Biochemist: The site on this SiaC family regulatory phosphoprotein domain-containing protein from Cytophagales mixes greasy side chains, acidic residues and a strand's polar backbone. How does a nanobody cover the first without leaving the others short of hydrogen bonds?

The target is: MKSLLIESTPYTPKVWLDTKTNIFEISGESYSDDTVAFFEPIMEWLQEFLTKNTQPIEFNFCMNYLNTGTSKRFVMIISILEDYYKSSKVWTEVNWFVHTDDADIMTIGEDFQEYFETIPINIKFIRE

The starting nanobody is: EVQLVESGGGLVQAGGSLRLSCVASGITVEKAALAWYRQPPGNERDWVATIVQEVTAYADSVKGRFTVSRDNAKNTLYLQMNSLEPEDTATYYCWDFAHEIWGQGTLVTVSS

The two are predicted to dock like this:
């Protein structure tokens, strides 16, 4: 399956789902009011990819800012990954990257850890 | 300057087909994340379809009937609408996520 690359913009994040390495990234800033329209093709890509995948997945979130709509989409993305992890037994992990002084981003990561009981969600700190 | 110009709307009977065009300038359609929206008379604007690279997604109400595509040589986004229903009557807009701009819209009226 072909890798998916969406370059970042002032309003939407970078999305790099690299099937050569199974290291997936969503990074940058997400301000768009209609997050369904932006993230739906990404989630459909992910669901199709997971029907074929047998290799471990590392899914990295490196956000500087995200709105409430984006965090709802992230819950859905992580739910898809957690269901896959539970059903396939293929190692699947989420890394939530935080600048050490960003309390808002940190709190979102901690909320995801509390909400998702099975998939590993690792909070990782970014050095300068 | 980024501009989006929609065209191809009109009056069509139920069960008919139309193809809408969205000509872009100031961006490269091949690399852009683009969407079609529609606004039925007196209602809010609803998402119809998104295309990015070779990946597409559709609202449930149009899935199987509408196809989004692009012609990179003409820098144009298309919406092929088949099996049109009166509920598809709306002004159709294209949208560029990167610049958060709309086109002017093109009206589609589906008669019963």
């Amino acid at each position: 399956m072909k890798s998916l690359l969406i370059e970042s913009t002032p309003y939407t994040p970078k999305v790099w789902l690299d099937t050569k390495t199974n290291i997936f990234e969503i990074s940058g800033e997400s301000y768009s009011d209609d997050t369904v329209a932006f993230f739906e093709p990404i989630m459909e890509w992910l669901q199709e990819f997971l029907t074929k995948n047998t290799q471990p997945i590392e899914f990295n979130f490196c956000m500087n800012y995200l709105n409430t709509g984006t965090s709802k989409r992230f819950v859905m993305i992580i739910s898809i990954l957690e269901d896959y992890y539970k059903s396939s037994k293929v190692w699947t992990e989420v890394n939530w990257f935080v600048h050490t002084d960003d309390a808002d981003i940190m709190t979102i990561g901690e909320d995801f850890q509390e909400y998702f009981e099975t998939i590993p969600i690792n909070i990782k700190f970014i050095r300068e | 300057e980024v501009q989006l110009v929609e065209s191809g709307g009109g009056l069509v009977q139920a069960g008919g087909s139309l193809r809408l065009s969205c000509v872009a300038s100031g961006i490269t359609v091949e690399k852009a994340a683009l969407a079609w929206y529609r606004q039925p008379p007196g209602n809010e604007r609803d998402w119809v379809a998104t295309i990015v690279q070779e990946v597409t997604a559709y609202a449930d109400s149009v899935k199987g009937r509408f196809t989004v595509s692009r012609d990179n040589a003409k820098n144009t986004l298309y919406l092929q609408m088949n099996s049109l229903e009166p509920e598809d009557t709306a002004t159709y807009y294209c949208w560029d996520f990167a610049h958060e701009i709309w086109g002017q819209g093109t009206l589609v009226t589906v008669s019963s």

Structural biologist: We can reason from models, since every structure and every gain or loss in binding here is computed rather than measured. Numbering runs sequentially along each chain, without an antibody scheme. Each trial mutates the best binder so far, called the reference.

Biochemist: Binder Thr50 in CDR2 hydrogen-bonds to the backbone of target Ala37 and touches target Pro41. In CDR3, Phe97 rests on target Thr12, Ala37 and Phe38, and Glu100 on target Tyr11. Would T50V+F97L+E100D improve the binder?

Structural biologist: Probably not; it looks far worse. No reliable pose emerges. Valine lacks threonine's hydroxyl, which may matter, but the three mutations cannot be separated here.

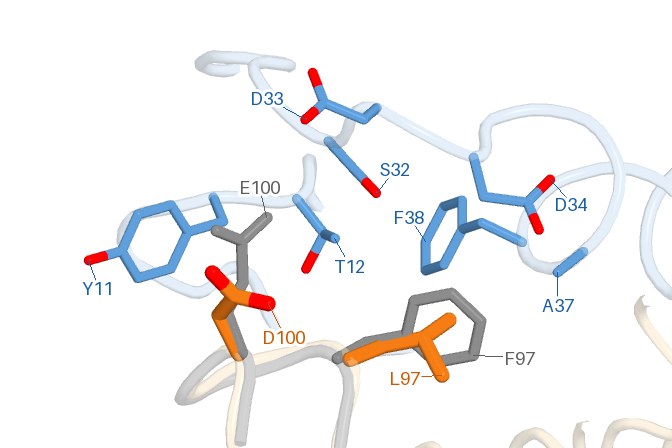
F97L and E100D overlaid on the earlier pose near target Tyr11 and Phe38, with old side chains gray, new ones orange and target residues blue. The close-ups each come from a single predicted structure, whose polar contacts are dashed; some don't hold up in repeat predictions, and the text doesn't count them.

Biochemist: Binder Lys31 in CDR1 has no steady contact, Ala98 touches target Thr9, and Glu100 touches target Tyr11. Is K31Q+A98Q+E100P predicted to bind less or more avidly than the reference?

Structural biologist: More avidly, by prediction, so it becomes the reference. Gln98 keeps target Thr9 and hydrogen-bonds to the backbone of target Glu7. Gln31 and Pro100 make no steady contact, and binder Lys63 loses its salt bridge to target Glu44. The new hydrogen bond is a plausible contributor, though not isolated.

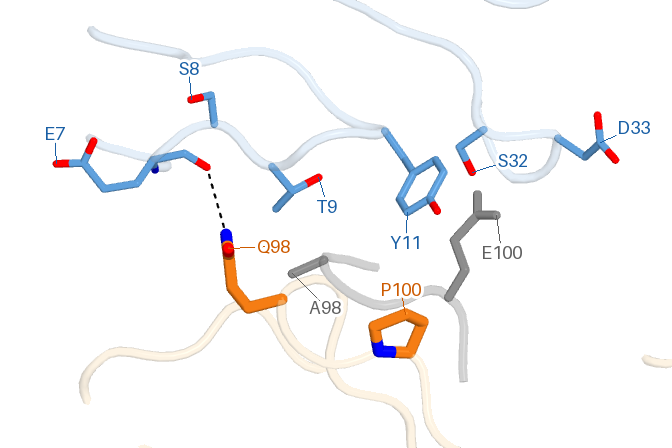
A98Q and E100P near target Glu7, Thr9 and Tyr11.

Biochemist: Val55 in CDR2 lies against target Pro41 and Trp45. What happens to modelled affinity with V55L?

Structural biologist: Predicted affinity falls sharply. Leucine additionally reaches target Leu4, but binder Val52 and Gln53 lose that residue, and Gln53 loses its bond to target Ser3. The longer side chain probably crowds its neighbours.

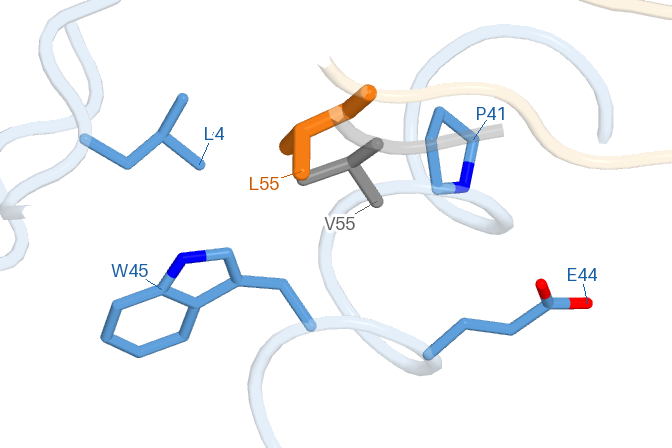
V55L near target Leu4, Pro41 and Trp45.

Biochemist: Binder Gln53 hydrogen-bonds to the target backbone at Ser3 and Leu5 and touches Leu4 between them. Is Q53W expected to strengthen, weaken or preserve binding?

Structural biologist: It weakens it greatly, by this prediction. Only the bond to target Leu5 survives. A bulky, rigid indole seems unable to follow this stretch as glutamine does.

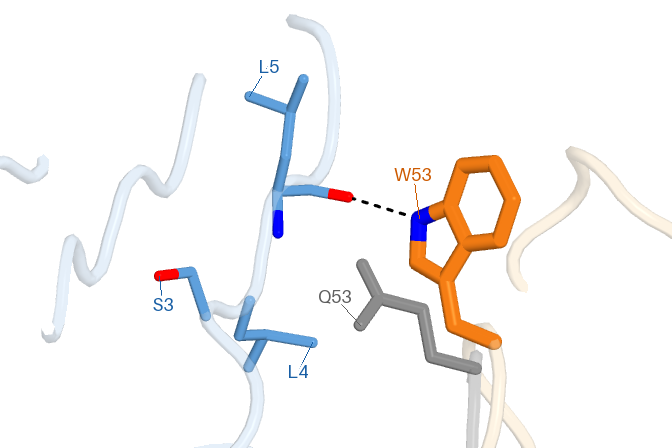
Q53W near target Ser3, Leu4 and Leu5.

Biochemist: Binder Phe97 now rests on target Ala37 and Phe38. Is weaker binding predicted for F97L alone?

Structural biologist: No, better binding is predicted, and Leu97 joins the reference. It keeps both contacts and adds target Asp34, while binder Trp95 gains a hydrogen bond to that aspartate and binder Gln98 one to target Thr12. A smaller hydrophobe may let CDR3 settle closer. That also casts suspicion on its earlier companions, T50V and E100D.

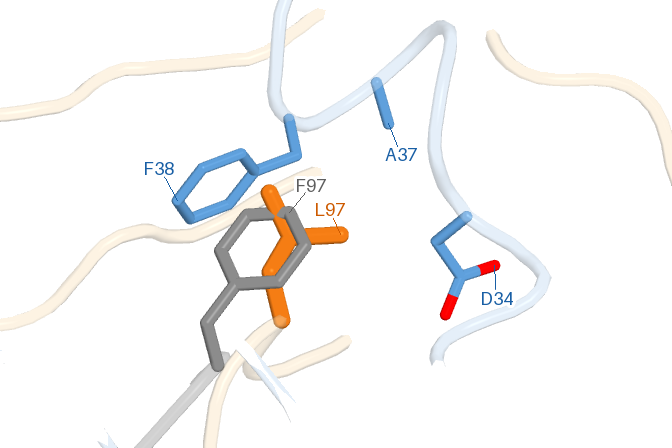
F97L near target Asp34, Ala37 and Phe38.

Biochemist: Ala57 in CDR2 touches target Glu40 and Pro41. Binder Leu97 has its three contacts, and Gln98 bonds to target Glu7 and Thr12. Would A57P+L97F+Q98V make the binder better?

Structural biologist: Probably not; it looks much worse. Proline keeps alanine's contacts, but Phe97 loses target Asp34 and Val98 only grazes the surface. CDR2 also loses a hydrogen bond and a salt bridge. The missing polar links may together explain it.

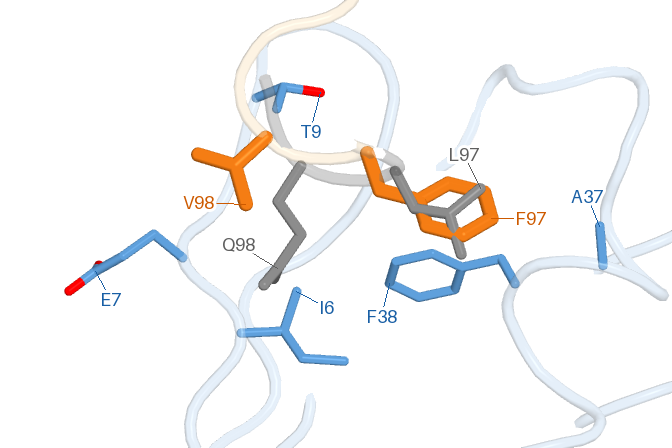
Q98V and L97F near target Glu7, Thr9 and Phe38, with the old binder overlaid on the new pose.

Biochemist: Binder Gln31 has no steady partner, Leu97 spans target Asp34, Ala37 and Phe38, and Gln98 makes its two hydrogen bonds. Is Q31E+L97I+Q98A expected to bind less or more avidly?

Structural biologist: Far less avidly, in the model. Ile97 keeps only target Phe38, and Ala98 only target Thr9. Alanine's side chain cannot hydrogen-bond, and isoleucine's branch near the backbone may fit poorly; either could contribute, as could the added charge.

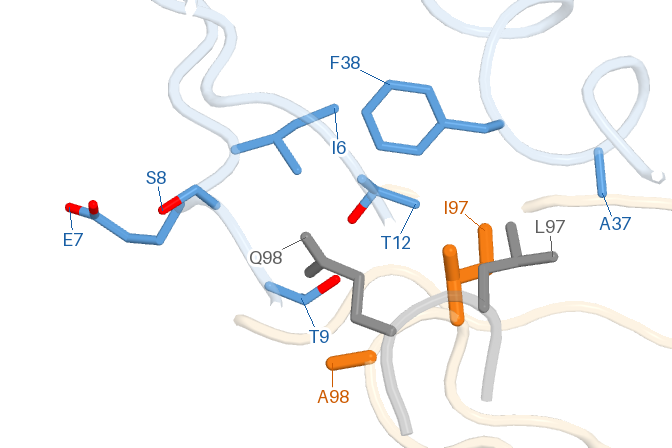
Q98A and L97I near target Thr9, Thr12 and Phe38.

Biochemist: Binder Gln53 runs along target Ser3 to Leu5. What is predicted for Q53V: stronger, weaker or preserved binding?

Structural biologist: Weaker, by this estimate. Valine still touches target Leu4, but both backbone bonds go. Tryptophan loses that packing and fares worse, so both packing and bonding appear to count.

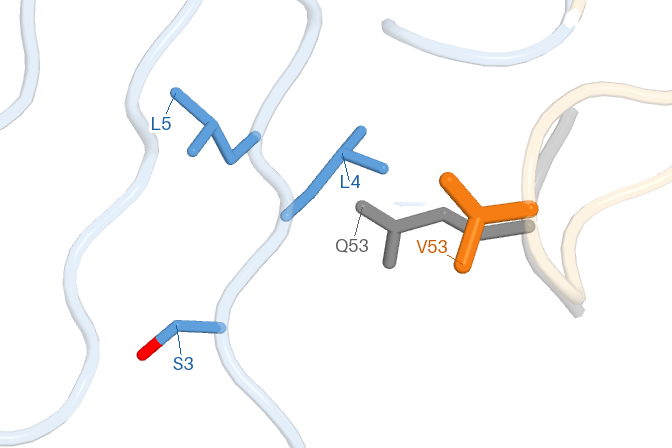
Q53V near target Ser3, Leu4 and Leu5.

Biochemist: Binder Gln98 bonds to target Glu7 and Thr12 and also touches target Thr9 and Phe38. Should we expect Q98E to bind less well?

Structural biologist: Yes, much weaker binding is predicted. Glutamate retains only target Thr9, and binder Glu54 loses its salt bridge to target Lys2. Though shaped like glutamine, a carboxylate cannot donate hydrogen bonds, and its charge probably suits this acidic surface badly.

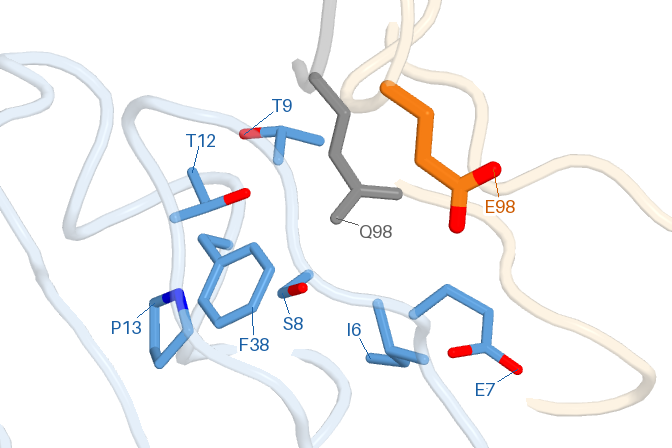
Q98E near target Glu7, Thr9 and Thr12.

Biochemist: Thr56 in CDR2 just brushes target Glu44, while Leu97 and Gln98 hold the patch around target Phe38 and Thr12. What does T56D+L97F+Q98V do to predicted affinity?

Structural biologist: Computed affinity drops steeply. Asp56 remains peripheral, Val98 loses both hydrogen bonds, and Trp95 no longer bonds to target Asp34. L97F and Q98V again accompany a large loss, which suggests that the trouble lies in CDR3.

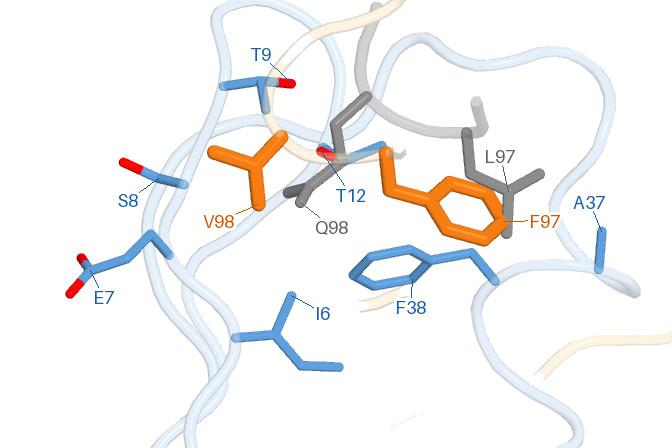
Q98V and L97F near target Glu7, Thr12 and Phe38.

Biochemist: Val52 in CDR2 sits between target Ile6 on the strand and target Pro41 on the helix. Would you predict that V52H strengthens, weakens or preserves binding?

Structural biologist: It severely weakens predicted binding. With no dependable pose, I can only infer that a larger, polar ring fits this greasy junction poorly.

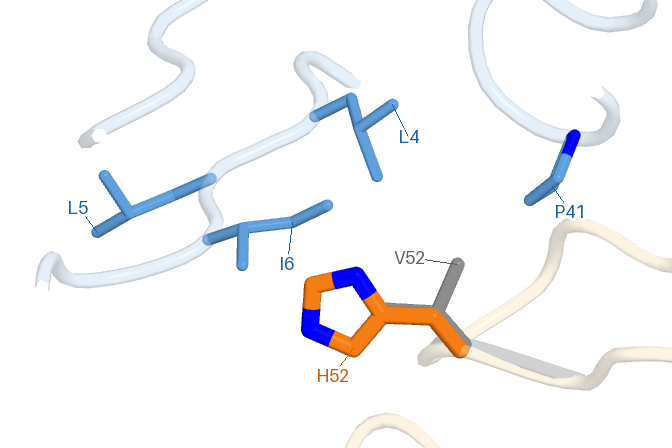
V52H overlaid on the earlier pose near target Ile6 and Pro41.

Biochemist: Binder Val55 touches target Pro41 and Trp45, Trp95 in CDR3 bonds to target Asp34, and nearby Leu97 covers target Asp34, Ala37 and Phe38. Is V55P+W95F+L97R expected to bind less well?

Structural biologist: Yes, far weaker binding is predicted, and the binder cannot be placed confidently. Proline may distort CDR2, phenylalanine lacks the indole's donor, and arginine brings charge to a largely nonpolar patch. Any could be responsible.

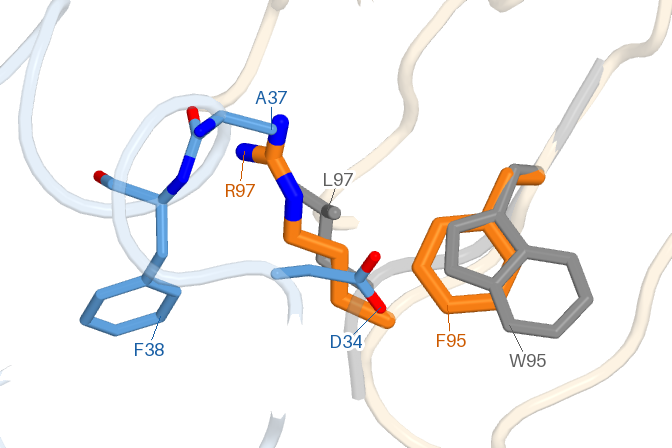
L97R and W95F overlaid on the earlier pose near target Asp34, Ala37 and Phe38.

Biochemist: Ala35 in CDR1 scarcely reaches target Ala37. Would A35M improve the binder?

Structural biologist: Probably not; it looks about the same, so alanine stays. Methionine does settle against target Ala37, but binder Tyr37 loses that contact, and target Asp34 loses its bond from Trp95 and its packing with Leu97. Gains and losses seem to cancel.

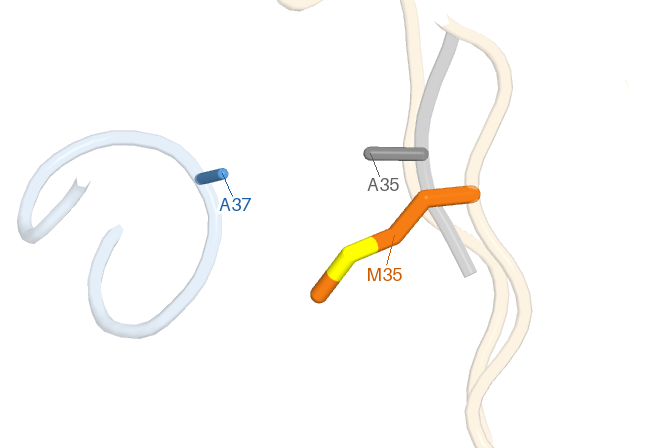
A35M near target Ala37.

Biochemist: Binder Thr50 bonds to the backbone of target Ala37 and touches target Pro41. Is T50P expected to bind less or more avidly than the reference?

Structural biologist: Much less avidly, by prediction, with no trustworthy pose. Like valine earlier, proline removes the hydroxyl, a plausible common cause, and it may also strain the binder's backbone.

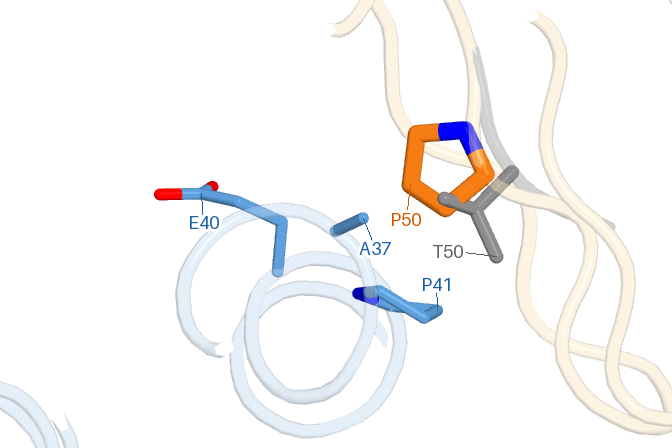
T50P overlaid on the earlier pose near target Ala37, Glu40 and Pro41.

Biochemist: Ala33 in CDR1 makes no steady target contact. What happens to computed affinity with A33I?

Structural biologist: Predicted affinity rises, and Ile33 enters the reference. It reaches target Phe38, which binder Gln98 relinquishes while keeping its hydrogen bonds, and binder Val52 regains target Leu4. The larger hydrophobe probably fills space that alanine leaves empty.

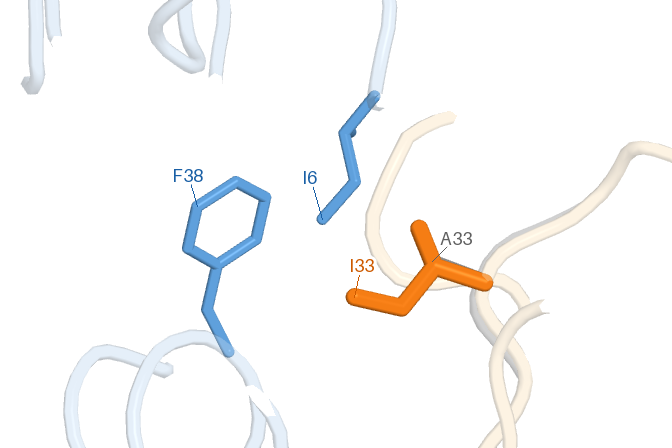
A33I near target Ile6 and Phe38.

Biochemist: Binder Gln53 follows target Ser3 to Leu5, Ala57 meets target Glu40 and Pro41, and Leu97 meets target Asp34, Ala37 and Phe38. What is your best estimate for Q53H+A57S+L97F?

Structural biologist: Binding is predicted to weaken greatly. Ser57 gains a hydrogen bond to target Glu44, but His53 keeps only the bond to target Leu5. Phe97 loses target Asp34, and Ile33 shifts from target Phe38 to Ile6. These disruptions apparently outweigh the new bond.

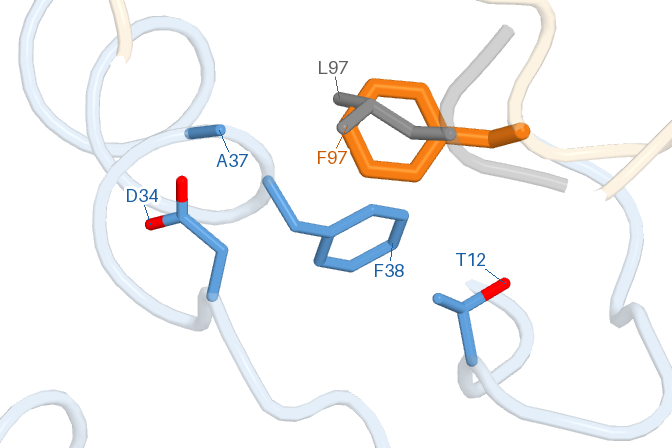
L97F near target Asp34, Ala37 and Phe38.

Biochemist: Binder Gln31 still lacks a steady partner, Ile33 touches target Phe38, and Gln98 bonds to target Glu7 and Thr12. Would you expect Q31E+I33M+Q98A to bind less well?

Structural biologist: Yes, weaker binding is predicted. Met33 touches target Ile6 as well as Phe38, Glu31 finds no steady contact, and Ala98 keeps only target Thr9. Extra packing seemingly fails to replace the amide's bonds, though no mutation is isolated.

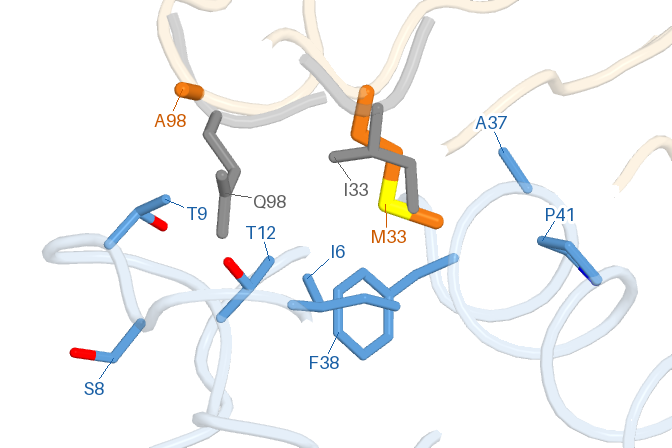
Q98A and I33M near target Ile6, Thr9 and Phe38.

Biochemist: Binder Gln98 rests on target Thr9 alongside those two hydrogen bonds. Would Q98H make the binder better?

Structural biologist: Probably not; it looks worse. Histidine keeps that contact but neither bond. Its ring can donate hydrogen bonds, so the likely problem is reach or geometry.

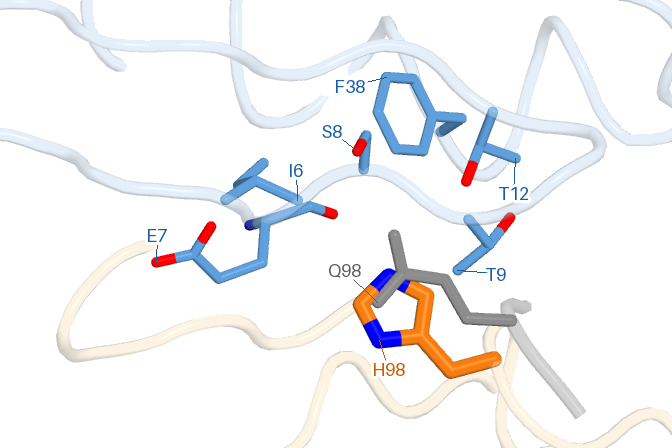
Q98H near target Glu7, Thr9 and Thr12.

Biochemist: In this reference, Glu54 in CDR2 only skims target Lys2. Is E54D expected to bind less or more avidly?

Structural biologist: About equally avidly, by prediction, so glutamate stays. Aspartate forms a salt bridge with that lysine, but such a pair may gain little if water competes for both charges.

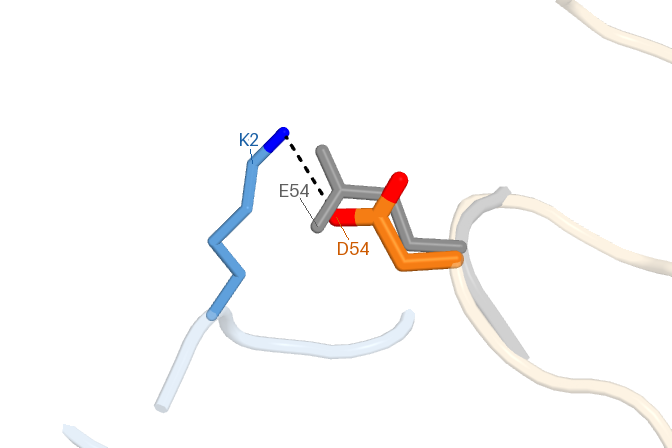
E54D near target Lys2.

Biochemist: Which design comes out best overall?

Structural biologist: The one carrying K31Q+A33I+F97L+A98Q+E100P. It is predicted to bind far better than the starting nanobody, with a confidently modelled interface.

Its sequence is: EVQLVESGGGLVQAGGSLRLSCVASGITVEQAILAWYRQPPGNERDWVATIVQEVTAYADSVKGRFTVSRDNAKNTLYLQMNSLEPEDTATYYCWDLQHPIWGQGTLVTVSS

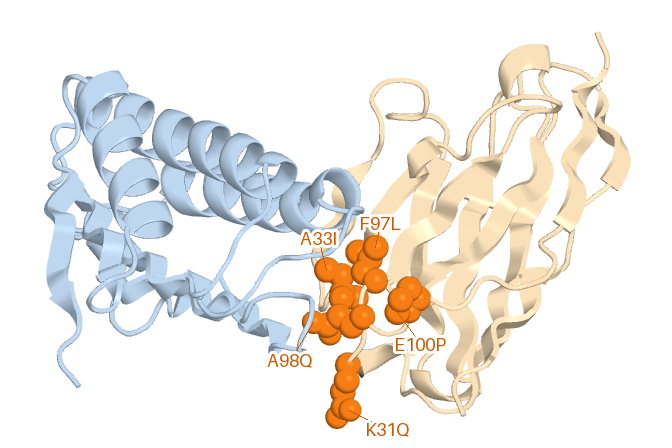
The whole final complex, with the target pale blue, the binder pale orange and side chains that differ from the start as orange spheres.

Biochemist: So what does this target want from a binder?

Structural biologist: The predictions favor closely fitted hydrophobes supported by neutral hydrogen-bonding groups. On the binder, that means isoleucine at 33 and leucine at 97 around target Phe38, and compact valines at 52 and 55 around target Pro41. Threonine at 50 and glutamines at 53 and 98 engage the target's backbone, with Gln98 also bonding to target Thr12. Binder Tyr37 and Trp95 bond to target Asp34, and binder Trp47 and Ala57 cover the helix, though no trial tests these four individually.

The predictions disfavor extra bulk at binder positions 52, 53 and 55, phenylalanine at 97, proline at 50, and replacing either bonding glutamine, even with the similarly shaped glutamate at 98. An added contact is expected to help little if it displaces the hydrogen bonds and packing already there.